Target, a bacterial CHC2 zinc finger domain-containing protein: MARIPDSEIERLRVEVSLARLVEASGVKLVQRGAEMVGACPFHADDTPSLSVSVAKNLFRCFGCDAGGGPIDWMMKREGVSFRHAVELLR

Starting nanobody, numbered sequentially: EVKLVESGGGLVQPGGSLRLSCAASGSISIPYLEGWYRQTPGKQRDLVADIEGNGSTDYGDSVKGRFTISRDNTKNTVYLQMNSLKPEDTAVYYCYGIYFMARQYWGQGTQVTVSS

The two are predicted to dock like this:
Amino acid sequence: MARIPDSEIERLRVEVSLARLVEASGVKLVQRGAEMVGACPFHADDTPSLSVSVAKNLFRCFGCDAGGGPIDWMMKREGVSFRHAVELLR
Amino acid sequence: EVKLVESGGGLVQPGGSLRLSCAASGSISIPYLEGWYRQTPGKQRDLVADIEGNGSTDYGDSVKGRFTISRDNTKNTVYLQMNSLKPEDTAVYYCYGIYFMARQYWGQGTQVTVSS
Repeated sequence: MARIPDSEIERLRVEVSLARLVEASGVKLVQRGAEMVGACPFHADDTPSLSVSVAKNLFRCFGCDAGGGPIDWMMKREGVSFRHAVELLR
Repeated sequence: EVKLVESGGGLVQPGGSLRLSCAASGSISIPYLEGWYRQTPGKQRDLVADIEGNGSTDYGDSVKGRFTISRDNTKNTVYLQMNSLKPEDTAVYYCYGIYFMARQYWGQGTQVTVSS
């Protein structure tokens, strides 16, 4: 089974809306200036520490150091490999 | 700069065993080590084995039942136990990991040669 082409990886990074994935996984996002914020699902947190940039299509948690794009989100949220996350996002 | 370093390769007879190890070296955030690919001259890198965050494993058809992948999260090290080796397993074996932005990182490769 050959490696996934770089062009497909870049397409997913750009075309898959991270904010939609984050909300679909049960995280409520609220607009706060240029970014959207919510509770990070990757650690116990009473305050909203997850930040999502729609313009950059990236997330970062300031409480637990999680971050990345849509593929990173799927890998961490679903506990799946890179190959499996790509399949889920196709 | 993050560097993935494979070890454990070498020359072995058919039917023999080798255990490959891979660790990240460098001074900064270490990629999550996910698995192994291999490459023979003139061909693409093909999946040998990977291990998912949930613990599930996946193998290439030609190695299933003979190879076992494992990960030691406390050392951030991934292993490949290769048993019942065949000449067809001769290749350069590459460790691979994933970092921020789903960026793939590859080791320099370790040669495995299975020859009578």

All structures and changes in binding described here were predicted, not measured.

## Candidate 1

When it came to E52Q + N54S + D58L, predicted binding got worse. In the starting binder's CDR2, E52 hydrogen-bonded to target S81 and H84, N54 to target G79, and D58 formed a salt bridge with target R83. The candidate had no reliable pose, but leucine cannot keep that salt bridge, which may have mattered.

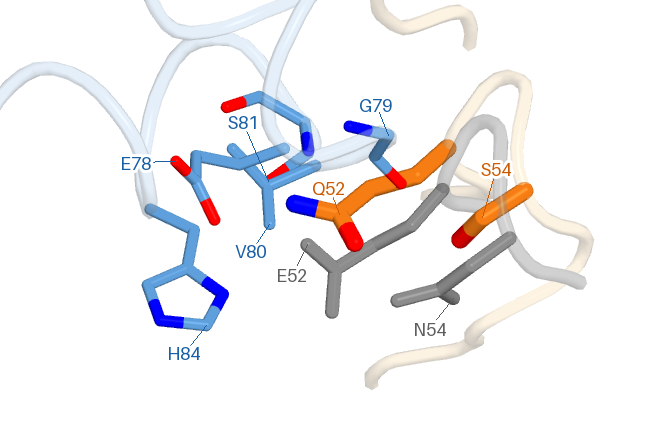
E52Q + N54S on the earlier pose near target G79, S81 and H84, with old side chains gray, new ones orange and target residues blue. Throughout, dashed lines are the polar contacts of just the one model drawn; the text follows the consensus of the predictions, so the two can differ.

## Candidate 2

The D50R + E52Y change was predicted to hurt binding. Binder D50 had also paired with target R83, so arginine probably turned attraction into repulsion, while tyrosine added bulk beside target S81. The new contacts could not be placed with confidence.

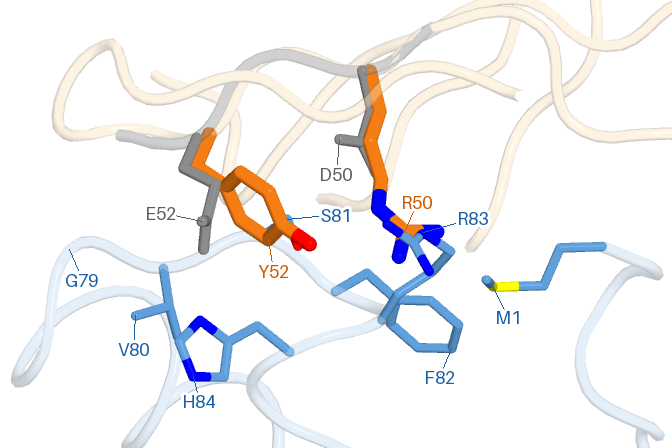
D50R + E52Y on the earlier pose, near target S81, R83 and H84.

## Candidate 3

The model suggested that D50E + I98M + R103G left affinity lower than before. Glutamate kept the charge facing target R83 but lengthened its reach. In CDR3, I98 had rested against target M75 and F82, while R103 only grazed target R13. With the pose uncertain, the cause stayed unclear.

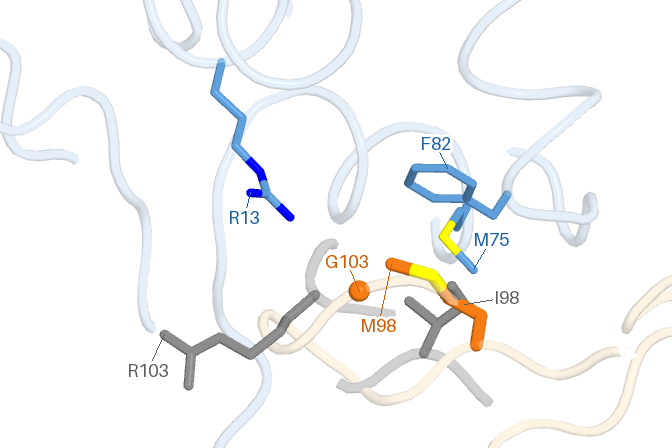
I98M + R103G with target R13, M75 and F82.

## Candidate 4

With N54D + Y99G, predicted binding fell, and no dependable pose emerged. Binder N54 had hydrogen-bonded to the backbone of target G79, and aspartate lacks its side-chain donor. Y99 had scarcely met target D72, but glycine may have loosened CDR3.

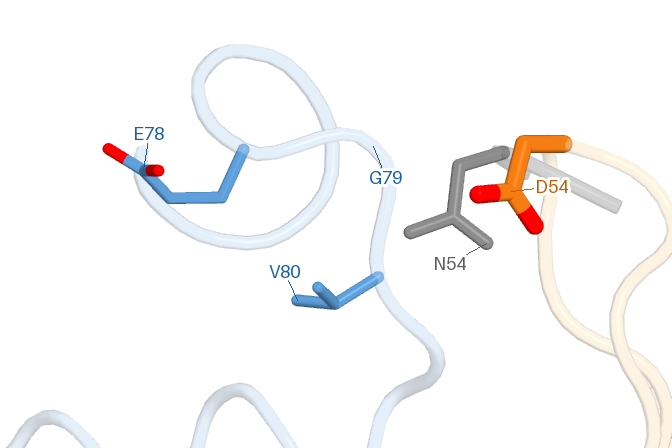
N54D beside target E78, G79 and V80.

## Candidate 5

The D50G + Y99M + Q104L change hurt predicted binding. Glycine removed the binder's charge opposite target R83, a plausible cost. The other mutations altered a marginal contact with target D72 and packing against target F82, though their new arrangement was unresolved.

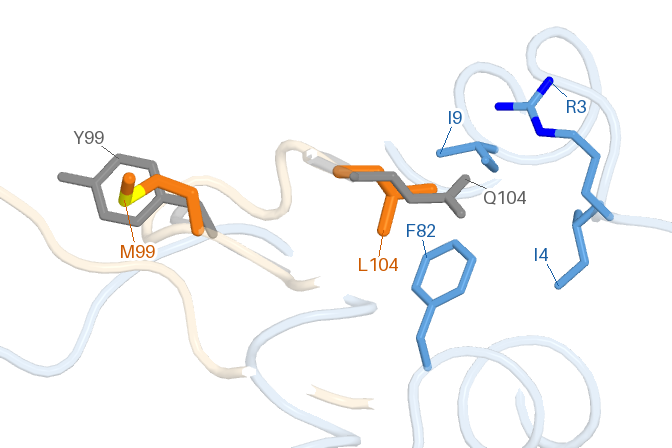
Y99M + Q104L on the earlier pose, near target R3, I9 and F82.

## Candidate 6

The model put affinity lower for D50F + E52W + Y96R, without settling on a pose. Large aromatics replaced the binder's acids facing target R83, S81 and H84, possibly crowding that polar patch. Y96 had made no consistent target contact.

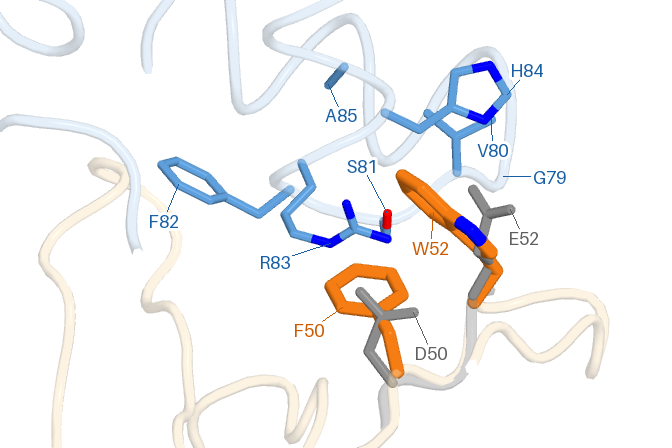
D50F + E52W on the earlier pose, near target S81, R83 and H84.

## Candidate 7

For G53S + F100L + M101G, predicted binding stayed about where it was, and the starting design remained the current lead. Binder F100 had lain against target G67 and G68, and M101 against target L58. The hydrogen bonds of G53 and M101 used their backbones, which might explain the tolerance, but the new pose was uncertain.

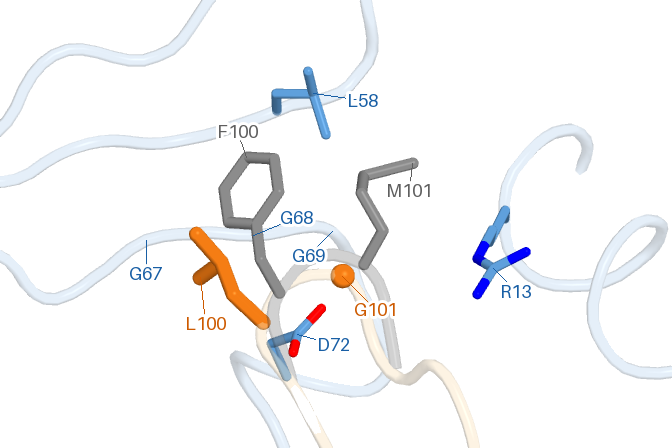
F100L + M101G with target L58, G67 and G68.

## Candidate 8

The E34T + D58N + I98N change was predicted to weaken binding. Binder E34, in CDR1, had hydrogen-bonded to the backbone of target F82. No trustworthy pose emerged, but losing D58's charge near target R83 or putting polar asparagine against target M75 and F82 could have been costly.

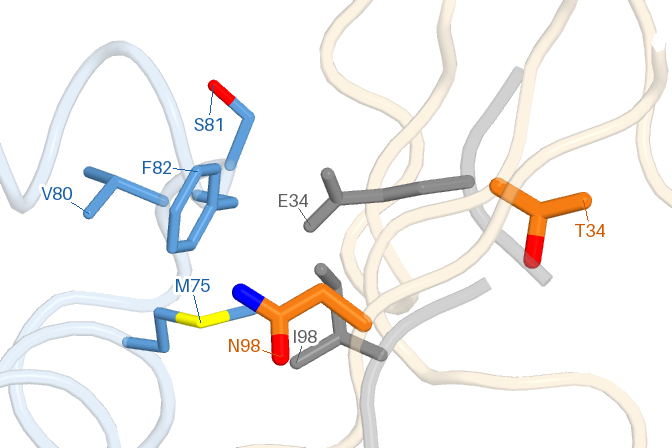
E34T + I98N on the earlier pose, near target M75, S81 and F82.

## Candidate 9

The model suggested that G53S + N54K + M101E raised affinity, and this became the current lead. Binder S53 and K54 both still hydrogen-bonded to target G79. E101 kept the backbone bonds to target R13 and D72 and the packing on target L58, while E52 stopped packing against target H84. An acid near target R13 may have helped, though no salt bridge appeared and the contacts did not clearly explain the gain.

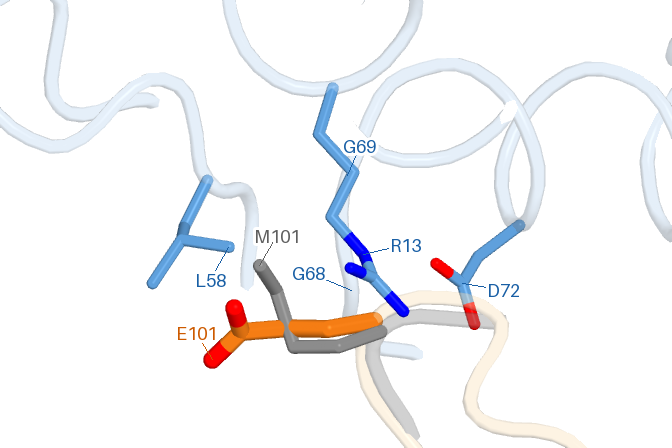
M101E with target R13, L58 and D72.

## Candidate 10

When it came to E34T + I98V, predicted binding got far better, and both mutations were carried forward. The pose shifted: T34 gave up E34's contacts with target S81 and F82, and V98 kept target F82 but released M75. Binder Y32 now packed against target M75 and D72, hydrogen-bonding to the latter, and E52 formed a salt bridge with target R83. The two smaller side chains may have allowed this closer fit.

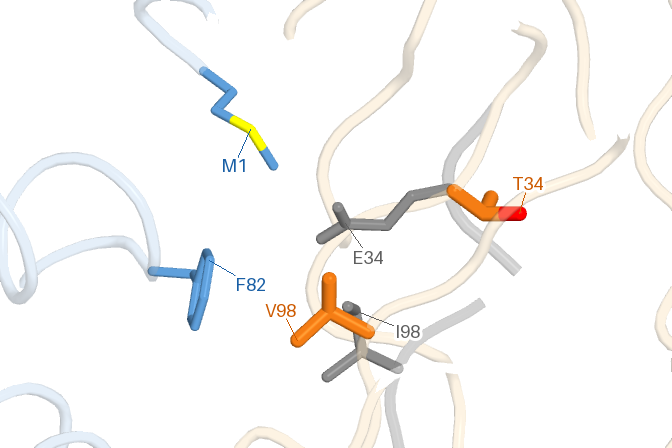
E34T + I98V near target M1 and F82, with the old binder laid onto the new pose.

## Candidate 11

The Y59F + V98I change hurt predicted binding badly. The binder adopted a different pose, with I98 against target G67 instead of F82, and F59 lost tyrosine's faint contact with target R3. Isoleucine's extra carbon may not have fitted the current lead's arrangement.

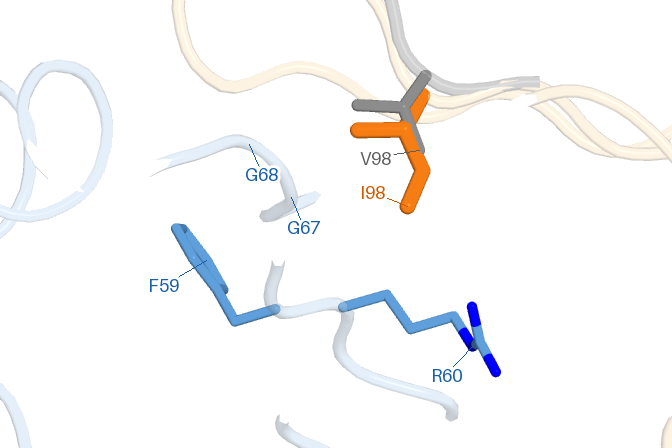
V98I near target G67 and G68, with the old binder laid onto the new pose.

## Candidate 12

The model left V98I + E101L + Q104L far lower in affinity, with no credible pose. In the current lead, Q104 hydrogen-bonded to the backbone of target D6 and packed against target I9. Leucine could not make that side-chain bond, E101L removed the acid near target R13, and isoleucine again added bulk at target F82.

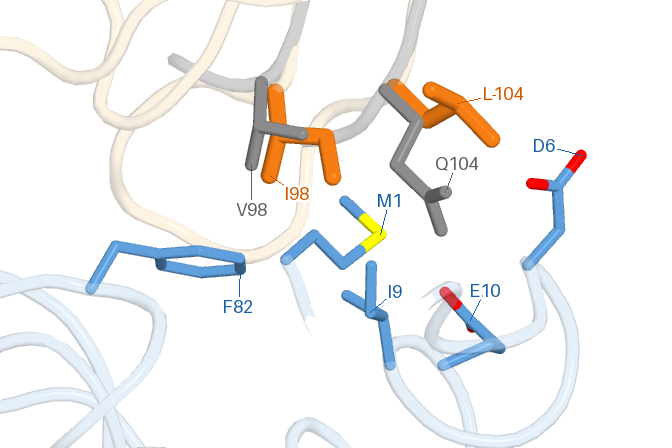
V98I + Q104L on the earlier pose, near target D6, I9 and F82.

## Candidate 13

With E52Q + F100N + E101Y, predicted binding got far worse, and the pose changed. Binder Q52 lost the salt bridge to target R83, and N100 left target G67 and G68 to hydrogen-bond with R13. Y101 moved from target L58 to M75 and F82. The new contacts apparently could not replace the old ones.

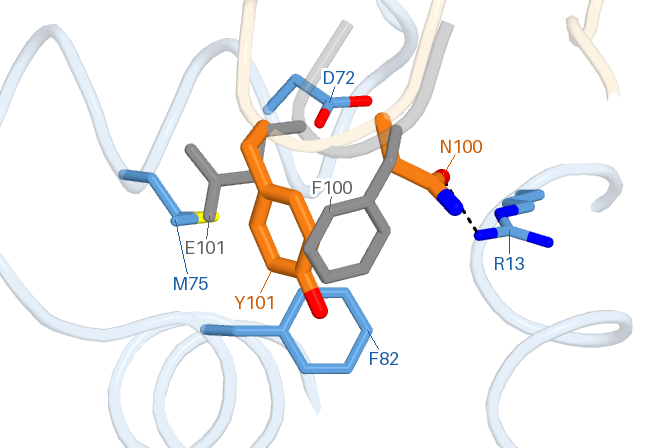
F100N + E101Y near target R13, D72, M75 and F82, with the old binder laid onto the new pose.

## Candidate 14

The Y59R + F100L + R103T change was predicted to hurt binding greatly. Binder L100 only brushed target G67 and D72, suggesting that a flat ring covered the glycines better in this pose. T103 relieved a like-charge approach to target R13 but lost the packing there. R59 made no lasting contact, and binder L47 and D58 lost hold of target R3, perhaps through repulsion between the arginines.

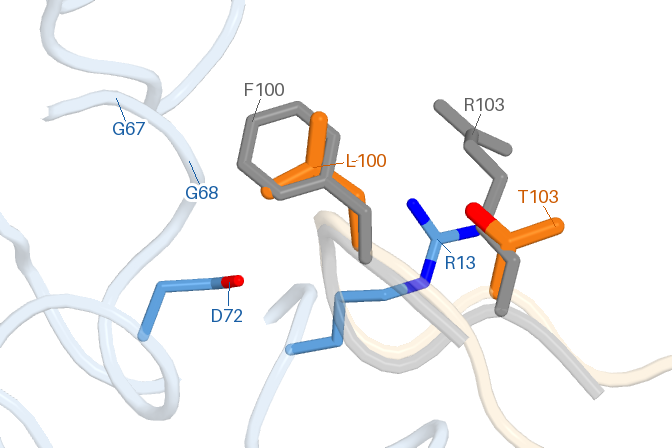
F100L + R103T with target R13, G67, G68 and D72.

## Candidate 15

The model suggested that L33Y + E52W + A102Y left affinity far lower. Binder L33 had packed against target F82, E52 against R83, and A102 against R13 and I71. The pose became uncertain, and three larger aromatics plausibly overfilled these sites while removing a salt bridge.

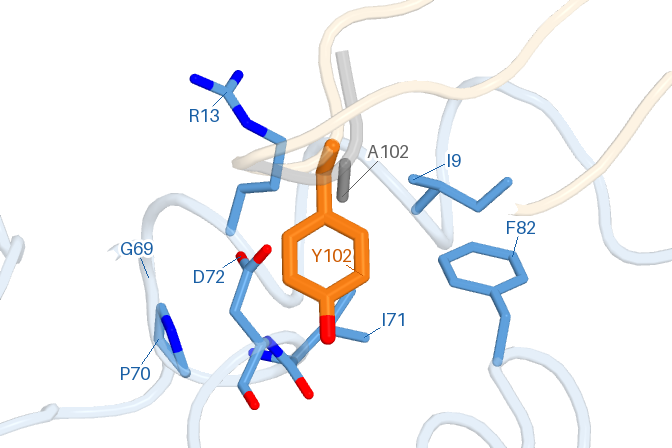
A102Y on the earlier pose, near target I9, R13 and I71.

## Candidate 16

For K54N + Y59F + Q104E, predicted binding improved, making this the current lead. Binder N54 grazed target S81, where lysine had made no steady contact, and F59 gained a backbone hydrogen bond to target R3. E104 kept the packing on target I9, although it and W106 lost their bonds to target D6, and A102 left target R13. The contacts did not single out a cause, but Y59F's presence here made V98I the likelier problem in candidate 11.

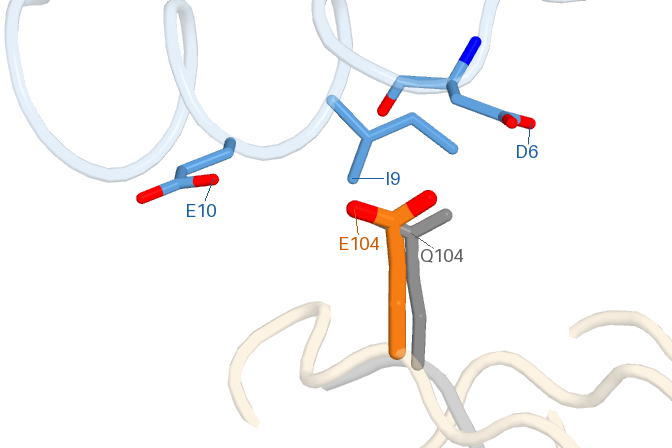
Q104E with target D6, I9 and E10.

## Candidate 17

The D50L + F59M + E104D change hurt predicted binding. Binder L50 lost the salt bridge to target R83, and M59 the bond to target R3. The shorter D104 left target I9 and sat near the like-charged D6, while R103 stopped packing on target R13. New bonds from binder D58 to target R83 and from W106 to target D6 apparently did not compensate.

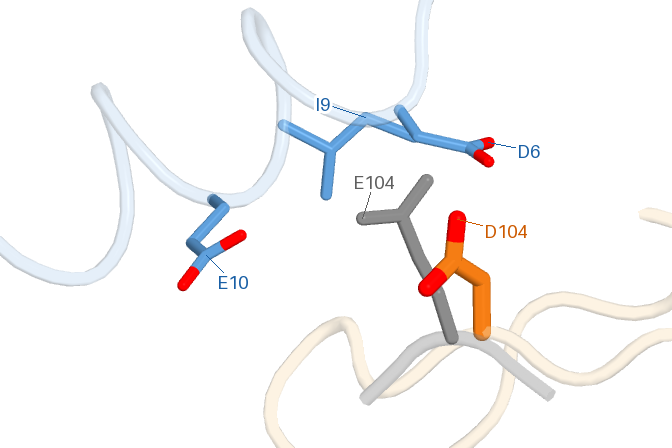
E104D with target D6, I9 and E10.

## The final design

Candidate 16 was the best overall, with far better predicted binding than the start and a confidently modelled interface. It carried E34T + G53S + Y59F + I98V + M101E + Q104E.

Final sequence: EVKLVESGGGLVQPGGSLRLSCAASGSISIPYLTGWYRQTPGKQRDLVADIESNGSTDFGDSVKGRFTISRDNTKNTVYLQMNSLKPEDTAVYYCYGVYFEAREYWGQGTQVTVSS

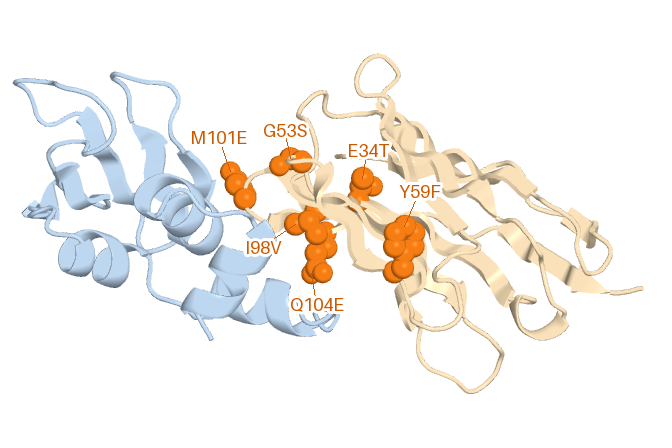
The final complex, with the target pale blue, the binder pale orange and side chains that differ from the start as orange spheres.

## What the target wants

The predictions favored acids at binder D50 and E52 to pair with target R83. They favored hydrophobic cover for target F82 from Y32, L33 and a compact V98, with Y32 also reaching target D72 and M75 and a small threonine at binder position 34.

In CDR3, the preferred arrangement had a flat F100 over target G67 and G68, E101 against target L58 with its backbone bonded to D72, a small A102 at target I71, and E104 long enough to reach target I9. Binder L47 and the backbone of F59 held target R3.

The predictions argued against removing the acids facing target R83, adding large aromatics at binder positions 50, 52 or 102, enlarging V98 in the final pose, or bringing a short acid near target D6. Because mutations always came in groups, each of these preferences remained an inference.